A Minibinder Against the Parcubacterial Protein ScpB

The target is the SMC-Scp complex subunit ScpB from the Parcubacteria group, part of a machinery that helps bacteria organize their chromosomes.

Target sequence, which may be one domain of the protein: MAGLASKIESLLFVAGKPLTAKKIGELAETKEKDAEDALRELQREYLDRRSGIQLFSTGKTWQLGTAGNNSAVVEKFVKEEFAGELTRPQLETLTVIAYRGLISKGELEIIRGVSCGLILRNLMIRGLIDEEFDGKIKQSKYRISMEFARHLGLPSIEALPGYASLHSHEVIQTLMSQQSTKADEAKTE

Starting binder, a minibinder of 89 residues: MSDEELERVLEEAREHRRRGAGERALRALLVFLFFELFLEVVFERFPVRYDPDEDDEALERIRRELGDEAADPLRALREAHRERARRRR

The predicted pose of the binder on its target:
């Protein structure tokens, strides 16, 4: 039991997301009931010692989180970590999204010439962009959030300087076409 | 940068593309224009880390492959932003 609770604590820590007792049991090679009993024991132990880390349950899932009475210090850390100045790569990514209006990750990476996955996550966490699923192409697309546009004093994204000239310029289509041609050539080889 | 200047820069890029200007120069131009024109809006309203010297290589590539007529307005825009950044400190 102590060994099982220790394994479960490690799984919860590394997962960083909610897990079911069923999934925990599968990973720890134990019955779901035994995993659930160990989870409740671990939760009790955190409560008894007034740990800054607590174990939360939504009935089906279990997740580690910070103690609620420490929310002020946690919020201060998170605010400092994600509230800094925009870096050059973040700003470049924002600008491409802004001038394209609505763009997929793949299209964004073609224009920028670099991977953007982590940057997109950081910009979404800051509330600067929104993700929208396009059911026709089965891919997510990104746009500047309305809150950020309003903060910049823009009545709409189309009010950006040079938007009409840059939004769908022939050079952008040339870049997209060249990448498509290279992909087709790679397939035939 | 005025709308007329922007259109002239884009037309110069189109003409040099027809003469074989490389993909990297066209990408550098687009990314630079997106960045510098967006900066016009964001510079006073949101904290950004801005180092205009990071644009030296891109501007030189634009000059070499797309010509001085495309590059000169872009250098002027970058220098205006450099001056604004100095005054903010």
């Amino acid at each position: 039991m102590a060994g099982l609770a220790s394994k479960i604590e490690s799984l919860l820590f590394v997962a960083g997301k909610p897990l079911t007792a069923k999934k925990i049991g599968e990973l720890a090679e134990t019955k779901e009931k035994d995993a659930e009993d160990a989870l409740r024991e671990l939760q009790r132990e955190y409560l008894d010692r007034r740990s800054g880390i607590q174990l939360f349950s939504t009935g089906k899932t279990w997740q580690l989180g910070t103690a609620g009475n420490n929310s002020a210090v946690v919020e201060k850390f998170v605010k400092e970590e994600f509230a800094g100045e925009l870096t050059r790569p973040q700003l470049e990514t924002l600008t491409v999204i802004a001038y394209r209006g609505l763009i997929s990750k793949g299209e964004l990476e073609i224009i920028r010439g670099v991977s953007c996955g982590l940057i997109l996550r950081n910009l979404m966490i800051r509330g600067l962009i929104d993700e929208e699923f396009d059911g026709k192409i089965k891919q997510s697309k990104y746009r500047i959030s309305m809150e950020f546009a309003r903060h910049l004093g823009l009545p709409s994204i189309e009010a950006l300087p040079g938007y009409a000239s840059l939004h769908s310029h022939e050079v952008i289509q040339t870049l997209m076409s060249q990448q498509s041609t290279k992909a087709d050539e790679a397939k035939t080889e | 940068m005025s709308d007329e200047e922007l259109e002239r820069v884009l037309e110069e890029a189109r003409e040099h593309r027809r003469r074989g200007a490389g993909e990297r120069a066209l990408r550098a131009l687009l990314v630079f224009l997106f960045f510098e024109l967006f900066l016009e809006v964001v510079f006073e309203r949101f904290p950004v880390r801005y180092d205009p010297d990071e644009d030296d290589e891109a501007l030189e590539r634009i000059r070499r492959e797309l010509g001085d007529e495309a590059a000169d307005p872009l250098r002027a825009l970058r220098e205006a932003h450099r001056e604004r950044a100095r005054r903010r400190r």

Every structure and every verdict below was computed by structure prediction; nothing was measured at the bench.

The modelled site on the target mixed greasy and charged surface. Leu91, Leu94, Thr95, Ala98, Tyr99, Leu152 and Leu160 of the target surrounded Phe38 of the binder, which sat on helix 2. Nearby, Leu86, Leu128, Phe148 and His151 received the binder's Phe46, in the loop after that helix. Charged target residues lay around these patches: Glu85, Glu92 and Glu170 were negative, Arg88 positive. Helix 1 of the binder ran along Ser165, Leu166 and His169, and helix 3 offered Glu54 and Asp55 to Arg88. Each variant below was compared with the baseline, the best design up to that point.

The first variant carried p.Glu23His, at the start of helix 2, and p.Phe38Leu, in the middle of it. It was strongly disfavored by the calculation, and the baseline stayed as it was. Phe38 had touched seven target residues; Leu38 kept only Thr95. His23 made just faint contact with Leu175, which Glu23 had rested against. A likely reason is that leucine, smaller and not aromatic, filled the pocket poorly, though the two swaps were not separated.

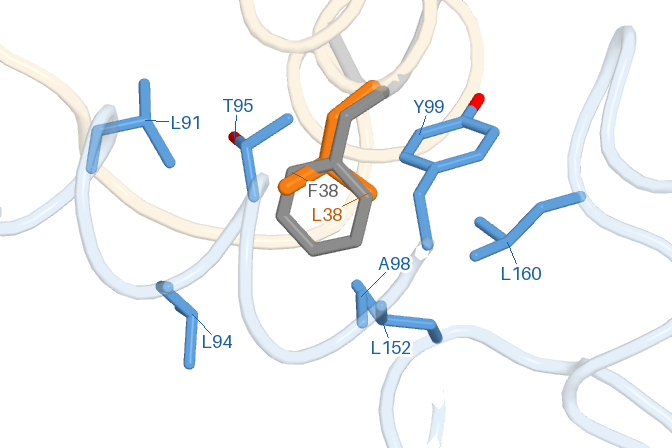
Close-up of p.Phe38Leu, with target residues Leu91, Leu94, Thr95, Ala98, Tyr99, Leu152 and Leu160. Here and below, any dashes link polar atoms that lie close in one sampled model; only those that persist from model to model count as bonds in the text.

Next came p.Phe38Tyr, at the same helix 2 position, with p.Glu54Asp on helix 3. This pair was expected to reduce affinity greatly, so the baseline was kept. Glu54 had formed a salt bridge with the target's Arg88, but the variant gave no reliable placement from which new contacts could be read. Tyrosine's added polar group may have suited the greasy pocket badly; the shorter acid at 54 could also have contributed.

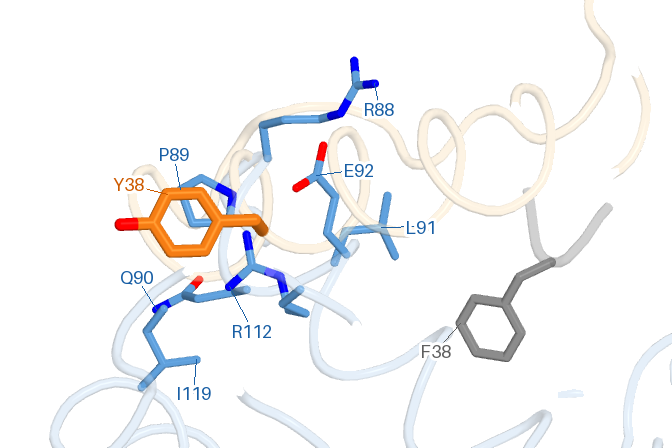
Close-up of p.Phe38Tyr, laid onto the earlier design's pose, with target residues Arg88, Pro89, Gln90, Leu91, Glu92, Arg112 and Ile119.

Another variant joined p.Glu23Arg, at the start of helix 2, to p.Phe34Met, further along it. The calculation favored it, and it became the new baseline. Arg23 still rested against Leu175. Met34 kept Tyr99 and Leu166, gave up Thr95 and Val96, and reached Ile172. Contacts elsewhere were both gained and lost, so the contact list does not explain the improvement, nor does it show which swap mattered.

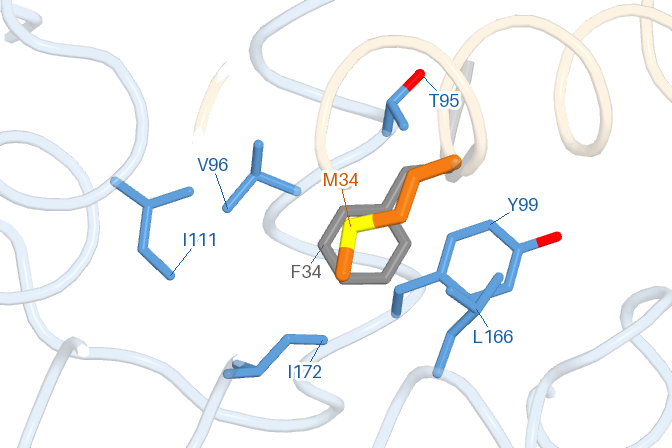
Close-up of p.Phe34Met, with target residues Thr95, Val96, Tyr99, Ile111, Leu166 and Ile172.

Two loop positions changed together in p.Phe46Tyr and p.Arg49Glu. The calculation saw no real difference, and the baseline was retained. Tyr46 touched the same four residues as Phe46: Leu86, Leu128, Phe148 and His151. Glu49 lost Arg49's salt bridge with Glu85 but kept the backbone-to-backbone hydrogen bond with Leu86. Tyrosine probably served at 46 because it preserved the ring and most of the shape.

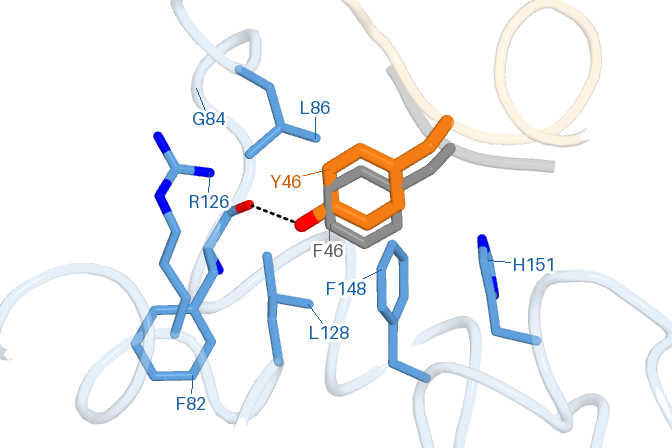
Close-up of p.Phe46Tyr, with target residues Phe82, Gly84, Leu86, Arg126, Leu128, Phe148 and His151.

The following variant combined p.Leu10Gln and p.Arg14Thr, both on helix 1, with p.Arg49Val in the loop. Predicted affinity was essentially unchanged, and the swaps were not carried forward. Gln10 still touched Leu166 and His169 and added a hydrogen bond to Ser165. Thr14 kept a hydrogen bond to His169 but lost Arg14's salt bridge with Glu170. Val49 lost the salt bridge with Glu85, yet its backbone stayed paired with Leu86. The new polar contacts may have offset the lost charge pairs.

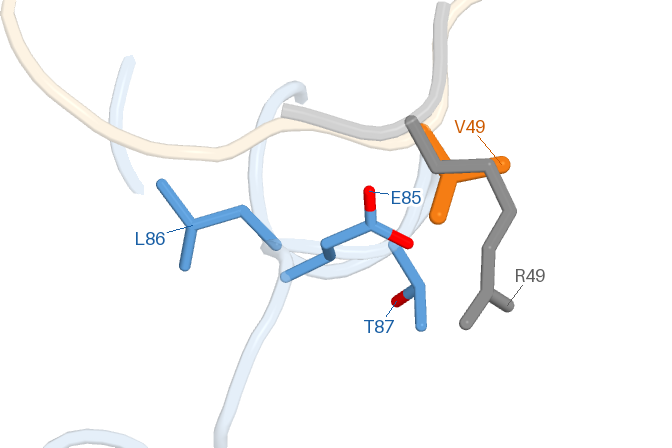
Close-up of p.Arg49Val, with target residues Glu85, Leu86 and Thr87.

In the next variant, p.Phe35Arg on helix 2 accompanied p.Arg49Glu in the loop. It was expected to enhance affinity and became the baseline. Phe35 had rested against Arg88, Leu91 and Glu92. Arg35 kept Leu91 and formed a salt bridge with Glu92, although it also lay near the like-charged Arg88. Glu49 now sat close to Glu85, another like charge, while its backbone bond to Leu86 held. A positive charge near Glu92 plausibly helped, but the pair was not tested apart.

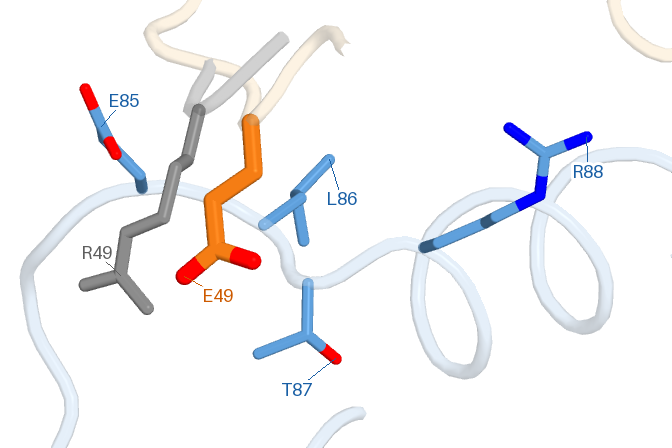
Close-up of p.Arg49Glu, with target residues Glu85, Leu86, Thr87 and Arg88.

Three swaps followed: p.Arg17Phe on helix 1, and p.Arg23Pro and p.Met34Pro on helix 2. The calculation strongly disfavored the variant, and the baseline stood. Phe17 kept its contact with Thr174, but Pro23 lost Arg23's hydrogen bond to the backbone of Leu175, and Pro34 kept only Tyr99 and Leu166. The binder shifted, and the unchanged Arg27 lost its hydrogen bonds to the backbone of Ile110 and Ile111. Proline commonly disrupts helices, which may explain much of this.

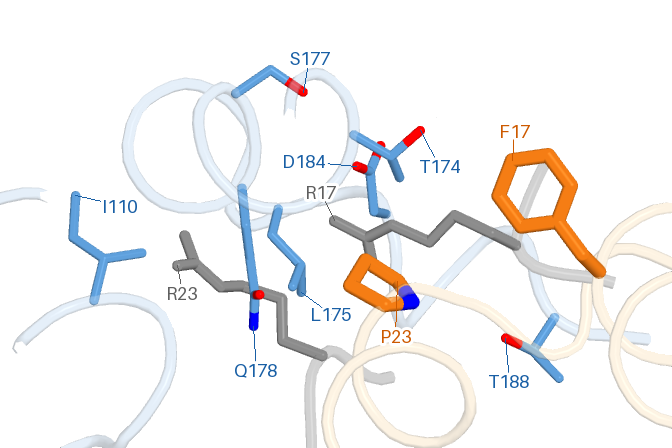
Close-up of p.Arg23Pro and p.Arg17Phe, with target residues Ile110, Thr174, Leu175, Ser177, Gln178, Asp184 and Thr188.

A further variant brought p.Glu7Lys on helix 1, p.Arg45Glu near the end of helix 2, and p.Phe46Val in the loop. It was expected to reduce affinity severely, and none of it was kept. In the baseline, Glu7 bonded to Ser165, Arg45 bonded to His151 and rested against Leu152, and Phe46 filled its greasy patch. No dependable placement emerged for the variant. Valine's small side chain, without a ring, may have left that patch underfilled, but the charge reversal at 45 is also a suspect.

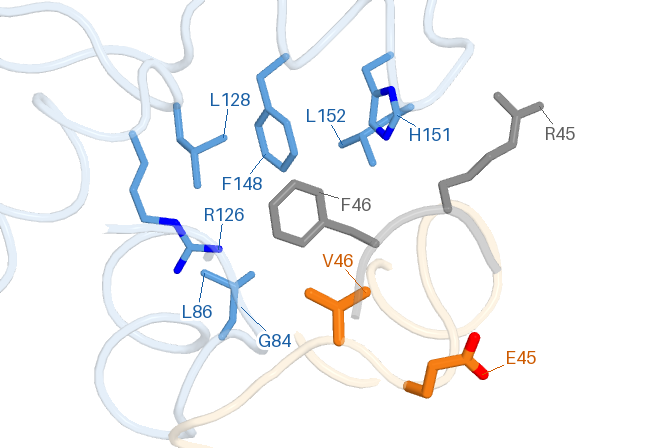
Close-up of p.Phe46Val and p.Arg45Glu, laid onto the earlier design's pose, with target residues Gly84, Leu86, Arg126, Leu128, Phe148, His151 and Leu152.

Then p.Leu10Asp on helix 1, p.Leu26Val on helix 2 and p.Asp55Trp on helix 3 were tried at once. The result was strongly disfavored by the calculation, leaving the baseline in place. Leu10 had lain against Ser165, Leu166 and His169, Leu26 against Val171 and Leu175, and Asp55 had paired with Arg88. Again the model did not settle on a placement. A charge at position 10, beside Leu166, and the loss of one facing Arg88 are both plausible causes.

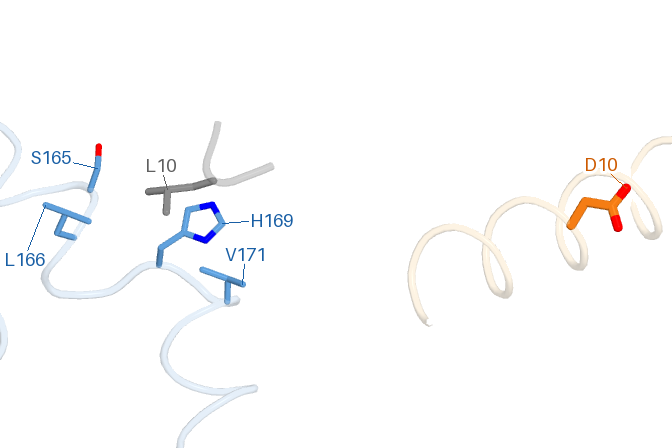
Close-up of p.Leu10Asp, laid onto the earlier design's pose, with target residues Ser165, Leu166, His169 and Val171.

Helix 1 alone changed in the variant with p.Leu6Phe and p.Leu10Gln. It was disfavored, and the baseline was unchanged. Phe6 held all of Leu6's contacts, with Gly162, Ser165 and Leu166. Gln10 hydrogen-bonded to His169 but gave up its contacts with Ser165 and Leu166, and Arg14 lost its salt bridge with Glu170. Replacing a greasy side chain with a polar one may have cost more here than it returned, although Gln10 had been neutral in an earlier combination.

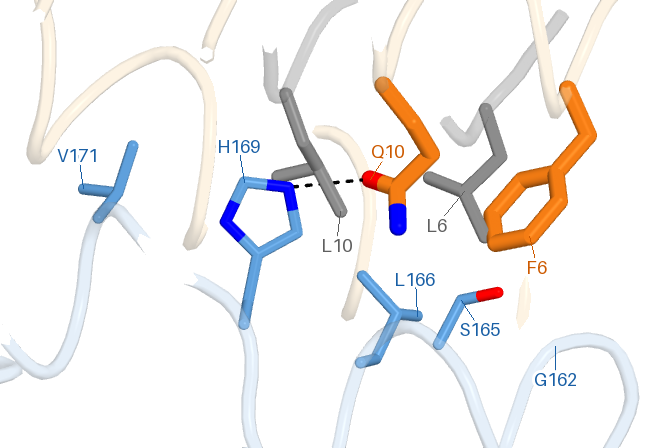
Close-up of p.Leu6Phe and p.Leu10Gln, with target residues Gly162, Ser165, Leu166, His169 and Val171.

The next pair was p.Arg35Tyr on helix 2 and p.Glu49Arg in the loop. It was expected to reduce affinity, and the baseline remained. Tyr35 touched Arg88, Leu91 and Glu92 but could not keep the salt bridge with Glu92. Arg49 regained one with Glu85. Losing the positive charge at 35 probably hurt, since the salt bridge restored at 49 did not rescue the variant.

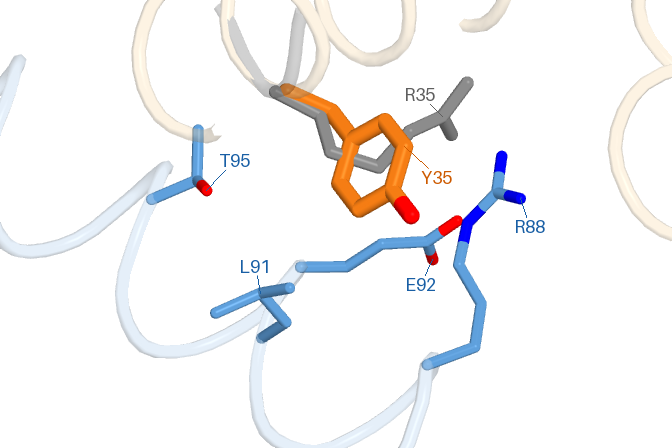
Close-up of p.Arg35Tyr, with target residues Arg88, Leu91, Glu92 and Thr95.

On helix 2, p.Arg24Leu and p.Met34Val were combined. The calculation disfavored the variant, so neither swap was adopted. Arg24 had hydrogen-bonded to Thr188; Leu24 found no lasting partner. Val34 kept Thr95, Tyr99 and Leu166 but lost Val96 and Ile172. Valine is shorter than methionine and may simply have reached less of the surface, though the loss at 24 could matter as much.

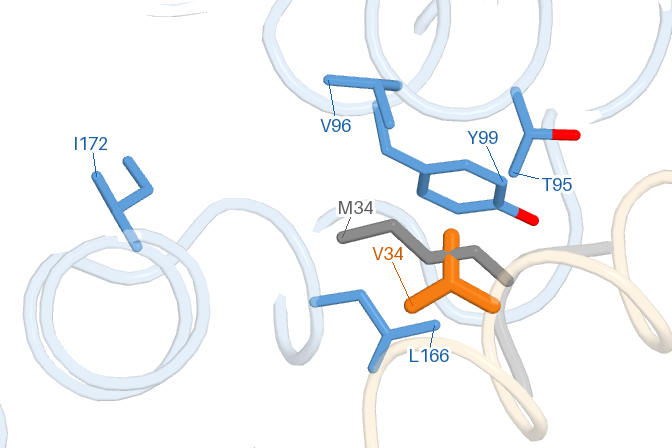
Close-up of p.Met34Val, with target residues Thr95, Val96, Tyr99, Leu166 and Ile172.

Three charged positions were altered by p.Glu7Arg on helix 1, p.Arg35Lys on helix 2 and p.Glu49Gln in the loop. Predicted affinity hardly moved, and the baseline was kept. Arg7 made only slight contact with Ser165. Lys35 stayed against Leu91 but lost the salt bridge with Glu92. Gln49 removed the like charge beside Glu85 and kept the backbone bond to Leu86. Lysine perhaps sufficed at 35 because it preserved the positive charge.

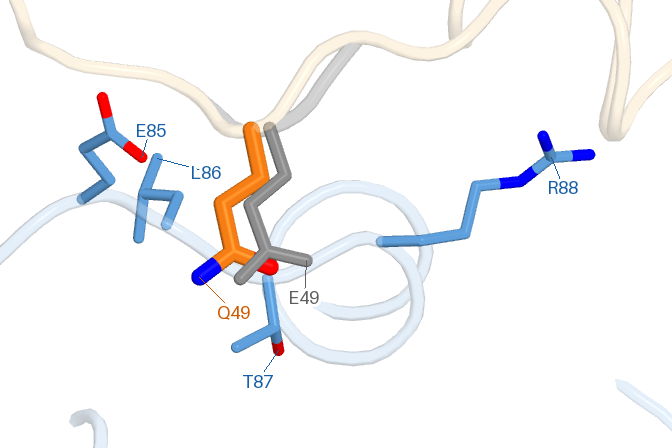
Close-up of p.Glu49Gln, with target residues Glu85, Leu86, Thr87 and Arg88.

Another variant held p.Glu11Asp on helix 1 with p.Leu37Glu and p.Val42Leu on helix 2. It was favored by the calculation and became the baseline. Glu11 had no lasting contact, whereas Asp11 hydrogen-bonded to His169. Glu37 exchanged Leu37's contact with Pro161 for one with Leu166, and Leu42 stayed against Leu152. The new hydrogen bond may have helped, but some contacts elsewhere were lost and no swap was isolated.

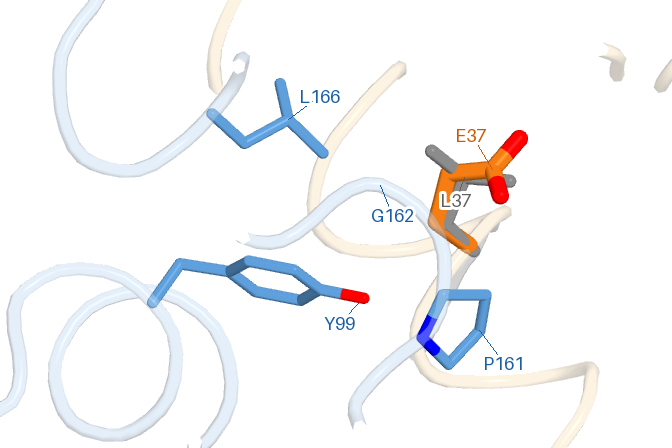
Close-up of p.Leu37Glu, with target residues Tyr99, Pro161, Gly162 and Leu166.

After that came p.Gly22Ser, in the loop before helix 2, with p.Glu37Met and p.Arg45Ala on the helix itself. The calculation rated it level with the baseline, which was retained. Ser22 touched Ala183, and Met37 reached both Pro161 and Leu166. Ala45 lost the side chain's hydrogen bond to the backbone of Leu152 but kept its own backbone bond to His151. The gains and losses may have balanced.

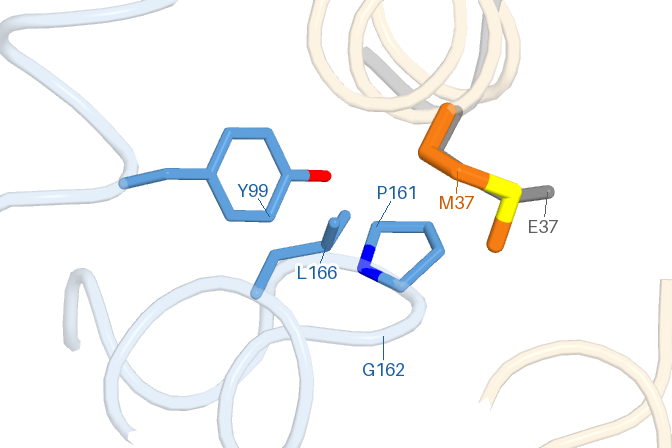
Close-up of p.Glu37Met, with target residues Tyr99, Pro161, Gly162 and Leu166.

The loop was changed again by p.Pro47Gly and p.Glu49Arg. This variant was expected to reduce affinity sharply, and the baseline was left alone. Pro47 and Glu49 had each held a backbone bond to Leu86; neither Gly47 nor Arg49 kept a stable contact. Phe46, Val48 and Tyr50 found different partners. Glycine's flexibility may have loosened the loop. Arg49 had kept its bond to Leu86 when Pro47 was present, which points toward position 47 without proving it.

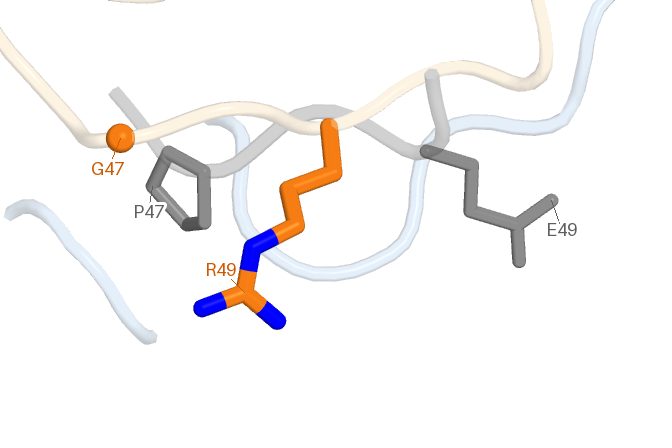
Close-up of p.Glu49Arg and p.Pro47Gly, the old binder laid onto the new pose, with no target residue close enough to be drawn.

The best design was therefore the baseline that entered this last comparison. It carried p.Glu11Asp, p.Glu23Arg, p.Phe34Met, p.Phe35Arg, p.Leu37Glu, p.Val42Leu and p.Arg49Glu, and the calculation favored it by a large margin over the start.

Best design: MSDEELERVLDEAREHRRRGAGRRALRALLVFLMREEFLEVLFERFPVEYDPDEDDEALERIRRELGDEAADPLRALREAHRERARRRR

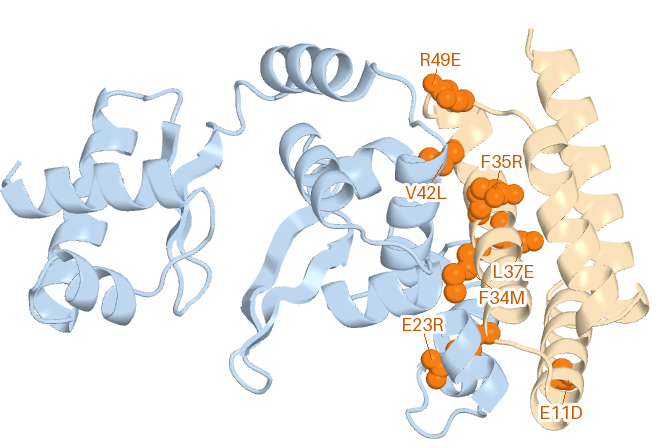
The whole final complex, with the target in pale blue, the binder in pale orange and the side chains that differ from the start as orange spheres.

Taken together, the predictions favor a binder that fills the target's greasy patches and places charge with care. Position 38 appears to want phenylalanine, as both leucine and tyrosine appeared only in strongly disfavored variants. Position 46 seems to want an aromatic ring: tyrosine was tolerated, while valine fell in a failing combination. At 34, methionine was the best choice seen, and at 10 leucine looks safest, with glutamine giving mixed results. Position 35 favors a positive charge near Glu92 of the target, and acids at 54 and 55 suit Arg88.

Some positions look forgiving. Position 49 accepted several side chains while its backbone stayed bonded to Leu86, and 37 accepted glutamate or methionine. The predictions advise against proline within helix 2, an acid at 10 or 45, and glycine at 47. Because every variant combined swaps, these remain well-supported suspicions, each worth testing alone.